Fitting a minibinder to the leucines and charges of a bacterial antitoxin

The site on this bacterial antitoxin poses a mixed chemical problem. Two helical stretches, joined by a short loop, display leucines, alanines and a methionine among charged residues, with acidic side chains prominent on the first stretch and arginines on the second. A binder has to cover the greasy surface while leaving the neighbouring charges with water or a suitable partner.

The target sequence is: MELNIRPSADLRNKYNEISKQCRETREAVIITVNGRGDTAVLGLQDYKQMKAELELLRTLAEAEDDVKSGRVGSMQESLDRLRESLVNRKNENV

The starting design is an 89-residue minibinder: MSREELRQKIKEGIEAAIAEIALYAPPSDPHLQSLKKAYEEEKGTESLEELLKVFLKAIYVFAHKGVPKPMFKQIAQLAIMMRIAAANQ

Predicted complex (target, then binder):
Amino acid sequence: MELNIRPSADLRNKYNEISKQCRETREAVIITVNGRGDTAVLGLQDYKQMKAELELLRTLAEAEDDVKSGRVGSMQESLDRLRESLVNRKNENV
Amino acid sequence: MSREELRQKIKEGIEAAIAEIALYAPPSDPHLQSLKKAYEEEKGTESLEELLKVFLKAIYVFAHKGVPKPMFKQIAQLAIMMRIAAANQ
């Protein structure tokens, strides 16, 4: 039994129930048409979190490729740049 | 580089990441507080793997606080270099 599956008529007739279900379960609700999954409804904050995590993974993959391909400076240079960013911001605050 | 030297660089990286996150998040931010607590628990460890787990947690928090992508990418590159160096110890 899948509590997160509803017919398409529910999207028209029971939107508030579906919205509440998304927020409370933190899971997508699958909307069926003729007994087949057609659409997924997800809470906005969960959607935003999913997108942020995908961008994190994409950026990590790009960074790994840069390191393995030698498109980076030394570890100490990278650490120094991070610290320099902090010092520059600190100096800008009076 | 020596294992102890690498350990100190990882700690410096975590501390710098925490300081940078603090520029974008209030002191009460629960993700920042959780990260600070995790570092406090592990900063005395001899385990490079445990320190790297804290650094990855910092990167996760960093990614969700609106830090510009070029800076996020720089810190991700740093973490990967540290992980590679740790694997060679």
């Amino acid at each position: 039994m899948e509590l997160n599956i509803r017919p398409s008529a529910d999207l028209r007739n029971k939107y508030n129930e579906i919205s509440k279900q998304c927020r409370e379960t933190r899971e997508a609700v699958i909307i069926t048409v003729n007994g087949r999954g057609d659409t997924a409804v997800l809470g906005l904050q969960d959607y935003k979190q999913m997108k942020a995590e995908l961008e994190l993974l994409r950026t990590l993959a790009e960074a790994e490729d840069d390191v393995k391909s030698g498109r980076v400076g030394s570890m100490q240079e990278s650490l120094d740049r991070l610290r320099e960013s902090l010092v520059n911001r600190k100096n800008e605050n009076v | 580089m020596s294992r102890e030297e690498l350990r100190q660089k990882i700690k410096e990286g975590i501390e710098a990441a925490i300081a940078e996150i603090a520029l974008y998040a209030p002191p009460s931010d629960p993700h920042l507080q959780s990260l600070k607590k995790a570092y406090e628990e592990e900063k005395g460890t001899e385990s490079l793997e445990e320190l790297l787990k804290v650094f990855l947690k910092a990167i996760y928090v960093f990614a969700h606080k609106g830090v510009p992508k070029p800076m996020f990418k720089q810190i991700a590159q740093l973490a990967i270099m540290m992980r590679i160096a740790a694997a060679n110890q």

All structures and binding effects here are computed estimates, and confirming them would take experiments.

At the start, binder helix 1 runs along the target from M75 to R89, and helix 3 meets target E53 and L56. Helix 4 reaches across both stretches and the loop. Mutations always refer to the binder, and each mutant is built on and compared with the incumbent, the best design so far.

The first mutant combines A19E in helix 1 with Q77N in helix 4, and predicted binding is essentially unchanged. Glutamate rests against target L86 as alanine does. The shorter asparagine still meets target A63 and V72, but loses V67 and the hydrogen bond to D66. Binder K69 and K73 pick up contacts with target T59 and A63, which may compensate. Neither mutation is kept.

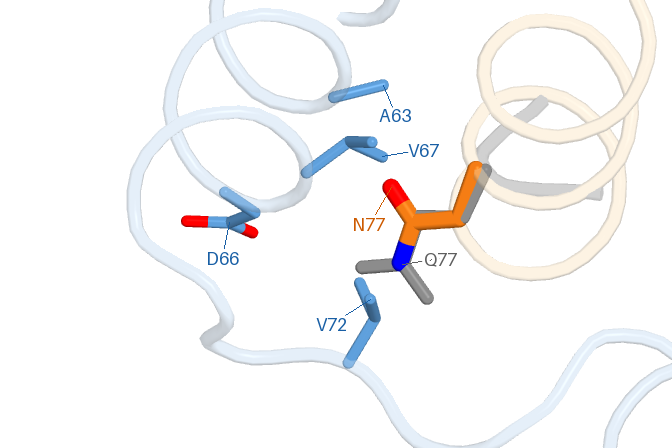
Q77N beside target A63, D66, V67 and V72, with the old side chain in gray, the new one in orange and target residues in blue. The close-ups each come from a single predicted structure, whose polar contacts are dashed; the text follows the consensus of the predictions, so the two can differ.

Pairing Q77N with M82A, also in helix 4, leaves the modelled interaction about as strong. Asparagine behaves as before, while the small alanine only grazes target M75, and binder M1 loses touch with that residue too. Other binder side chains still surround this methionine, perhaps making the loss affordable. The starting design stays.

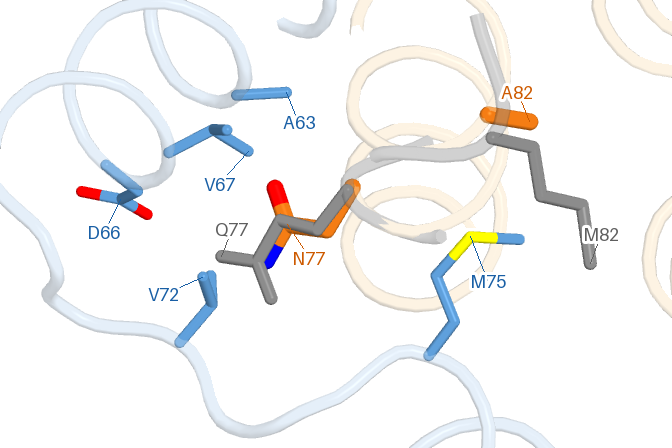
Q77N and M82A with target A63, D66, V67, V72 and M75.

With I75Y and I80V in helix 4, predicted binding is greatly improved. Tyrosine takes over the contact with target L82, and valine keeps those with target A63, E64 and V67. Nearby, binder Q74 gains target L82 as binder A16 loses it. Binder K69 and Q77 settle against target T59 and D66, while binder K73 stops pressing on target T59 and E62. A broad ring may cover the leucine better, or the smaller valine may let the helix sit more comfortably, but their effects cannot be separated. Both pass into the new incumbent.

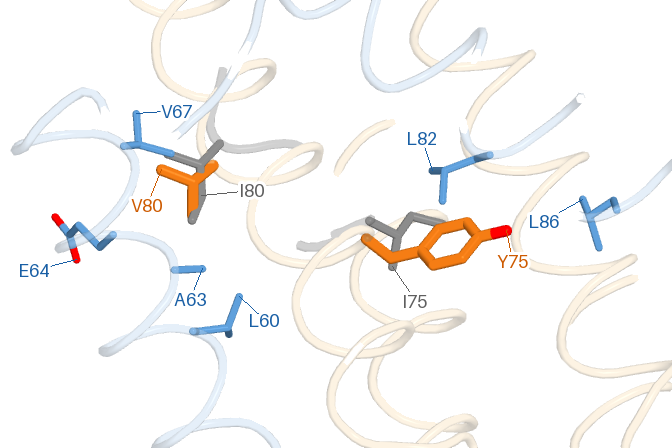
I75Y and I80V among target L60, A63, E64, V67, L82 and L86.

L23M in helix 1 and I84E in helix 4 make little difference to predicted binding. Methionine lies against target R89 just as leucine does, and position 84 only brushes target V67 with either side chain. A conservative swap and a peripheral one leave the contacts alike, and neither is adopted.

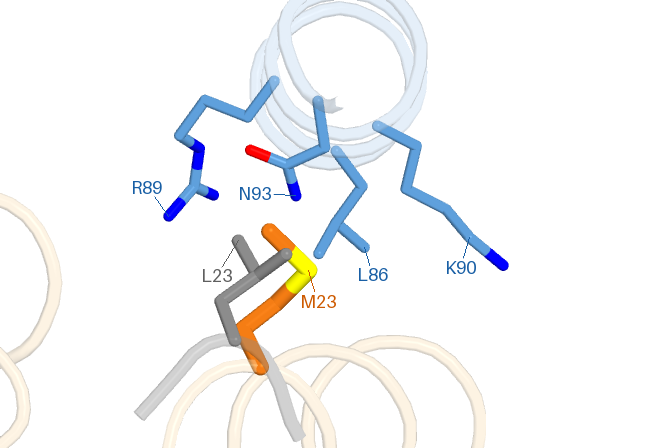
L23M near target L86, R89, K90 and N93.

Next come A16L in helix 1 and A79Y in helix 4, and the modelled interaction gets stronger. Alanine 16 hardly reaches target L86, whereas leucine lies against target R83, whose side chain has a hydrocarbon stem below its charge. Position 79 goes from no lasting contact to a tyrosine on target L60. Binder E12 and L23 also gain target L79 and L86. The larger side chains plausibly fill space left by the alanines, though either could be responsible. This mutant becomes the incumbent.

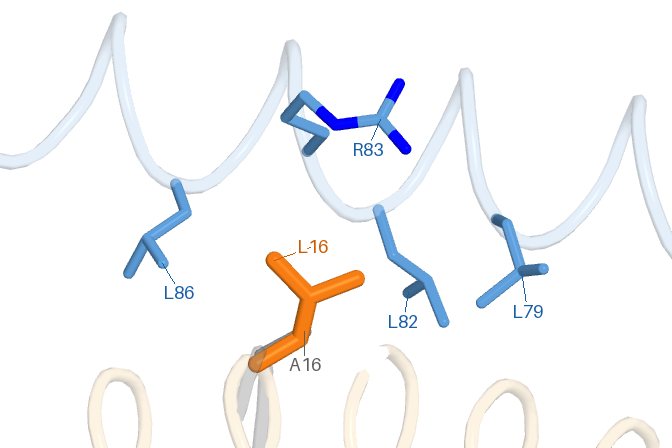
A16L with target L79, L82, R83 and L86.

A mutant carrying Y75I and Q77K in helix 4 is predicted to bind more weakly. Isoleucine still touches target L82, now joined by binder M71. Lysine replaces the hydrogen bond to target D66 with a salt bridge and adds a hydrogen bond to the backbone of target R71. These attractive contacts do not explain the decline. Together with the earlier gain, it hints that tyrosine matters at 75, although the lysine could also be at fault. The incumbent stands.

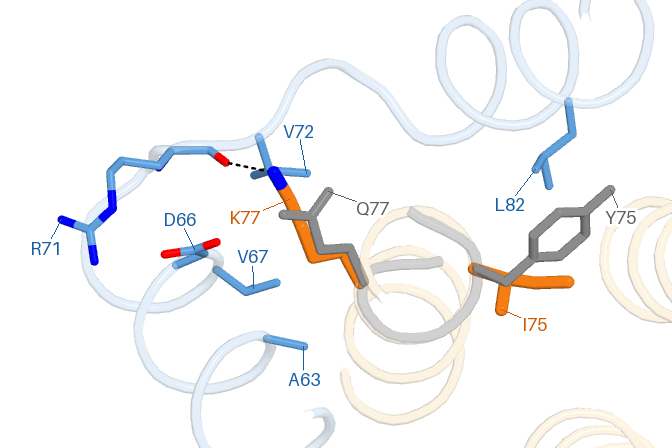
Y75I and Q77K with target A63, D66, V67, R71, V72 and L82.

I59R in helix 3, together with Y79M in helix 4, reduces predicted binding. Position 59 moves from target L56 to target L60, while methionine 79 keeps no steady hold on the target. The neighbours rearrange: binder Y60 stops packing against target E53 and L56, binder A63 shifts from target A52 to L56, and binder F72 gains target L60. Placing a charge among leucines and removing an aromatic ring are both plausible costs. Both mutations are dropped.

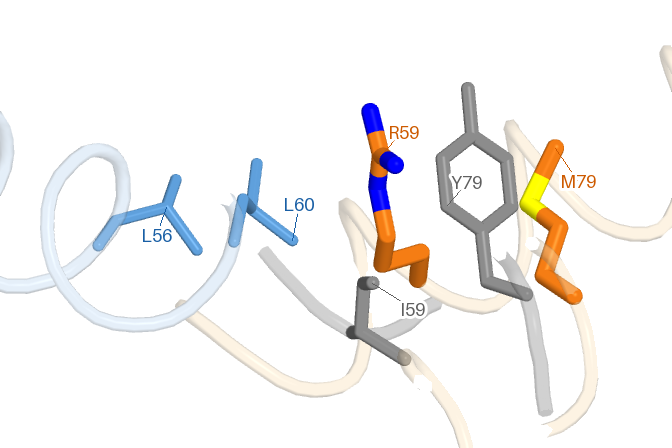
I59R and Y79M beside target L56 and L60.

Q74W, in helix 4, leaves predicted binding about the same. Tryptophan keeps glutamine's contact with target L82 and extends to R81. Touching more of the target does not necessarily bring a net benefit, and glutamine stays.

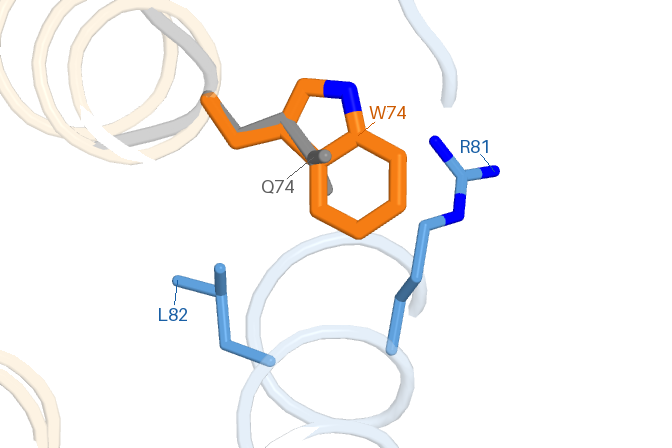
Q74W next to target R81 and L82.

With R83Y further along helix 4, the modelled interaction holds level. Neither arginine nor tyrosine makes a persistent contact with the target, so there is apparently little to gain or lose. The incumbent carries on.

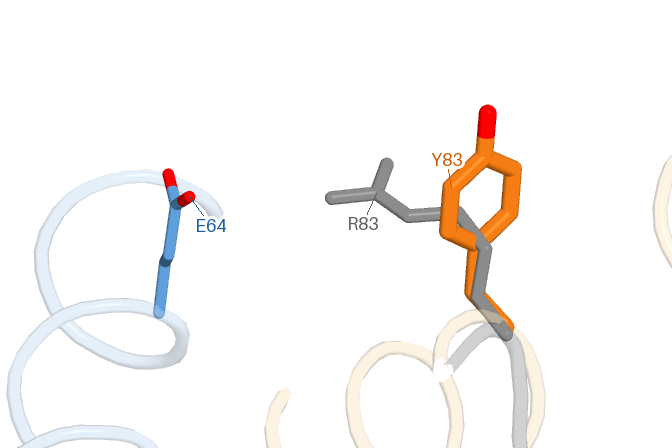
Binder R83Y with target E64.

The helix 1 mutant K9F is predicted to bind about as tightly as the incumbent. Lysine lies against target M75 and L79 and hydrogen bonds to Q76. Phenylalanine touches all three but cannot form that bond, which looks like an even trade. It is not retained.

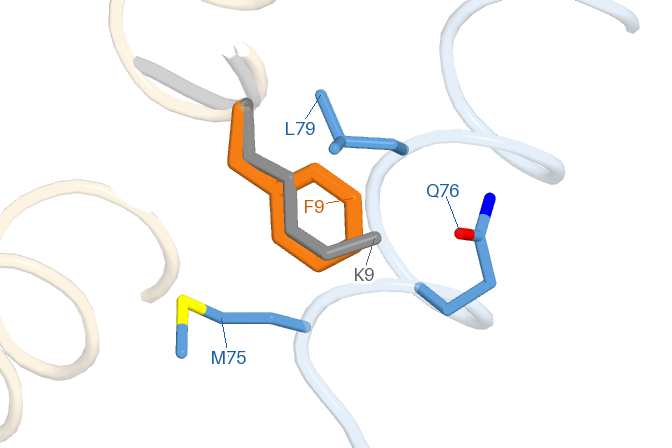
K9F beside target M75, Q76 and L79.

R83H returns to helix 4, and predicted binding is effectively unchanged. Histidine, like arginine and tyrosine, finds no steady partner on the target, supporting the view that this position lies outside the working interface. Arginine remains.

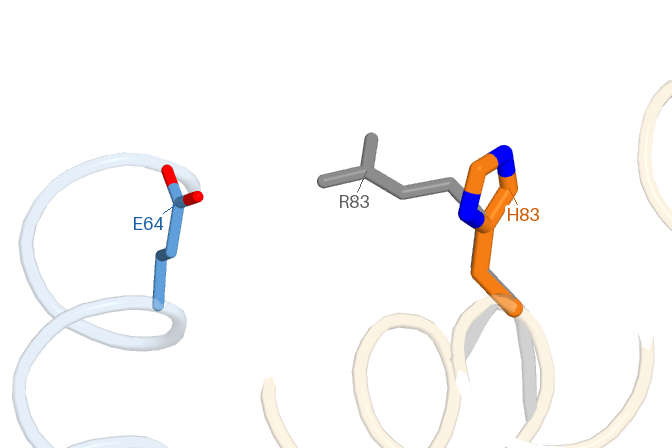
Binder R83H with target E64.

When A63E in helix 3 joins K69M in helix 4, the modelled interaction gets weaker. The new glutamate keeps alanine's contact with target A52 but also meets target E55, another acid. Methionine gives up lysine's salt bridges to target E55 and E62 and only skims E55 and T59. Adding a negative charge and removing a positive one probably both suit this acidic stretch poorly, though their shares are unknown. The pair is discarded.

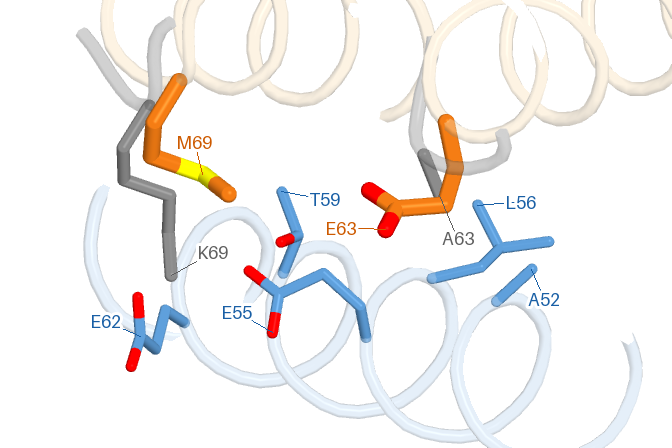
A63E and K69M with target A52, E55, L56, T59 and E62.

L16R in helix 1 plus K73R in helix 4 produces no clear shift in predicted binding. Arginine 16 touches target L79 and R83 and hydrogen bonds to the L79 backbone, but brings its charge close to that of R83, which loses its salt bridge to binder E12. Arginine 73 keeps the bridge to target D66 and adds one to E62, while approaching the positive target R71. Attractions and repulsions may cancel, and the incumbent is kept.

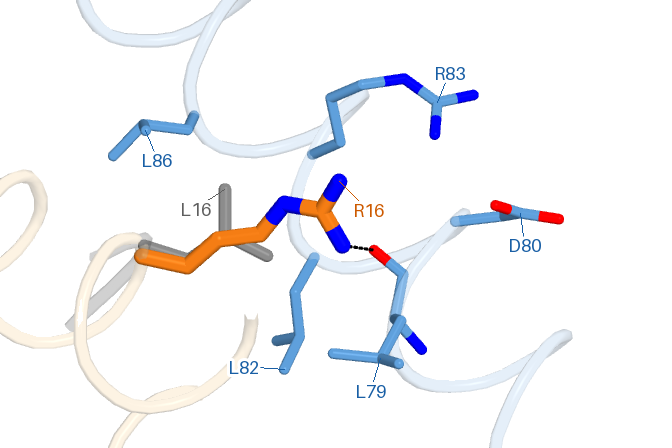
L16R among target L79, D80, L82, R83 and L86.

After the single helix 4 mutation A76E, predicted binding is reduced. Alanine sits lightly against target T59, L60 and A63. Glutamate presses on target T59 and L60 and hydrogen bonds to T59, and a distant bond appears between binder Y24 and target R89. However, binder K69 loses its bridge to target E55 and its contact with T59, and binder A63 loses target A52. A larger, charged group seems to disturb the surrounding fit, so alanine stays.

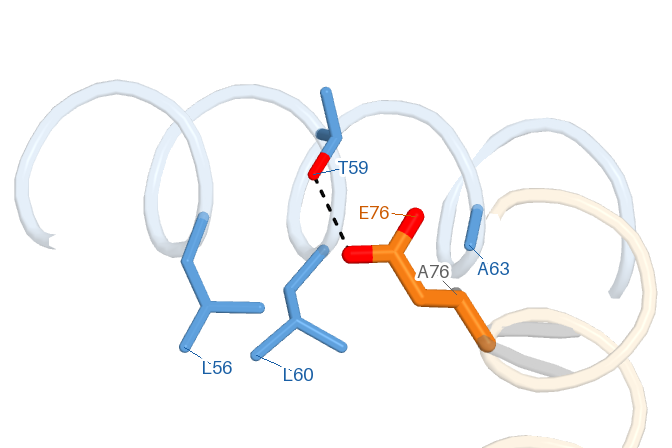
A76E with target L56, T59, L60 and A63.

K9L in helix 1 and E40N in helix 2 leave the modelled interaction much as it is. Leucine holds target L79 but lets go of M75 and Q76, while binder A85 picks up target M75. Position 40 has no regular target contact in either form. Neither mutation goes forward.

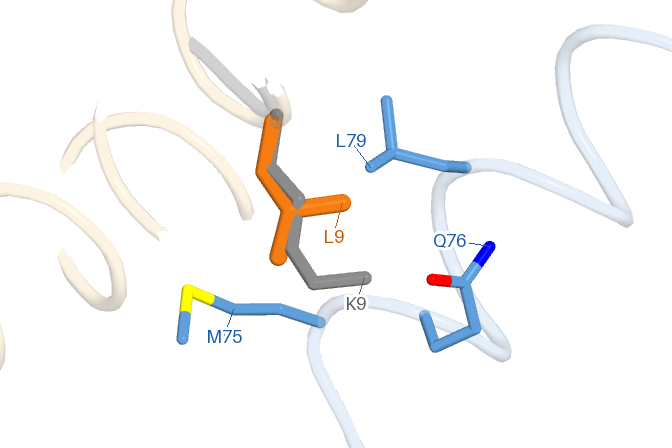
K9L near target M75, Q76 and L79.

For K9Q with the helix 4 mutation L78V, predicted binding is again about unchanged. Glutamine preserves the hydrogen bond to target Q76 and the contact with L79. Valine only grazes target M75 and L79, which leucine contacts firmly, and binder M1 and E12 lose their packing on those residues. The contacts do not explain why this thinning is tolerated. The incumbent remains.

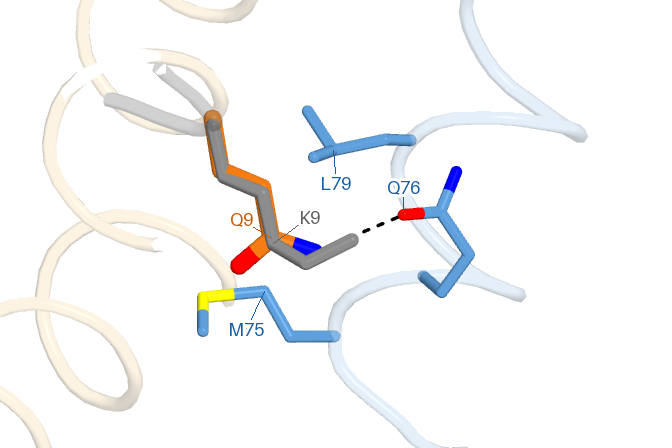
K9Q with target M75, Q76 and L79.

The helix 3 mutant Y60L is predicted to bind more tightly. Leucine meets the same target residues as tyrosine, A52, E53 and L56, and binder H64 gains a hydrogen bond to target Q49. With only one mutation, the credit is clear. A possible reason is that the more compact side chain lets helix 3 settle so that the histidine reaches its partner. This mutant is the new incumbent.

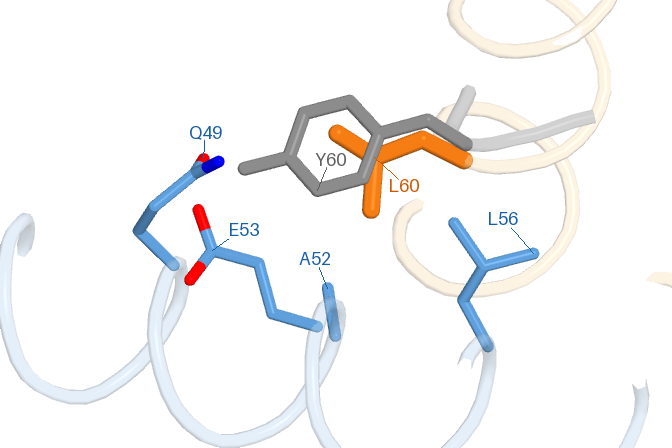
Y60L beside target Q49, A52, E53 and L56.

E12Q in helix 1 has no appreciable effect on predicted binding. The salt bridge to target R83 becomes a hydrogen bond, and the contact with target L79 disappears. A neutral polar partner appears sufficient for this arginine, but glutamate is retained.

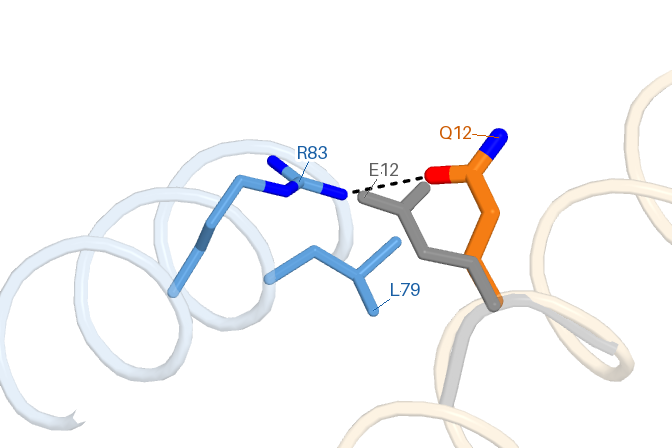
E12Q with target L79 and R83.

The best design overall carries A16L, Y60L, I75Y, A79Y and I80V. Its predicted binding is greatly improved over the start, and its interface is modelled with confidence.

Its sequence is: MSREELRQKIKEGIELAIAEIALYAPPSDPHLQSLKKAYEEEKGTESLEELLKVFLKAILVFAHKGVPKPMFKQYAQLYVMMRIAAANQ

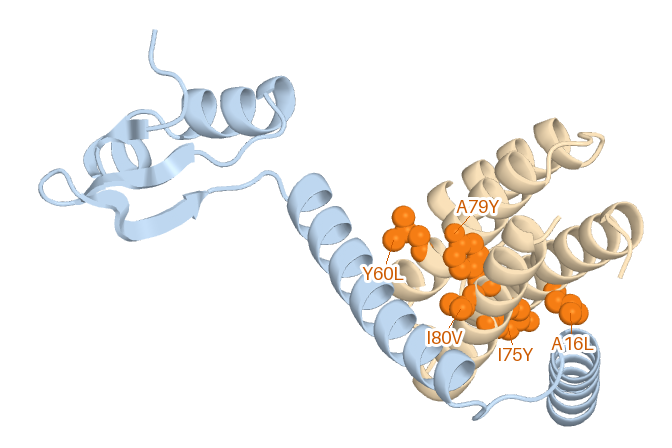
The whole final complex, with the target in pale blue, the binder in pale orange and side chains that differ from the start as orange spheres.

The predictions favor a binder that covers the target's leucines with well-sized, largely nonpolar side chains. Helix 4 carries much of the interface, with F72 on target L56 and T59, Y79 on target L60, Y75 on target L82, V80 against target A63 and V67, and L78 and M81 around target M75. Leucine is preferred to tyrosine at binder position 60, alongside the bond from H64 to target Q49. The support for binder Y75 with V80, and L16 with Y79, applies to them as pairs.

Around this core, the favored design matches charges: binder K69 and K73 face target E62 and D66, and binder E12 and E20 face target R83 and R89. Binder positions 9, 12, 74 and 83 accept the replacements tried without a predicted gain. The predictions favor keeping alanine over glutamate at binder position 76, and avoiding combinations that make the binder more negative opposite the acidic stretch or that remove the tyrosine at 75 or 79 while adding a charge nearby.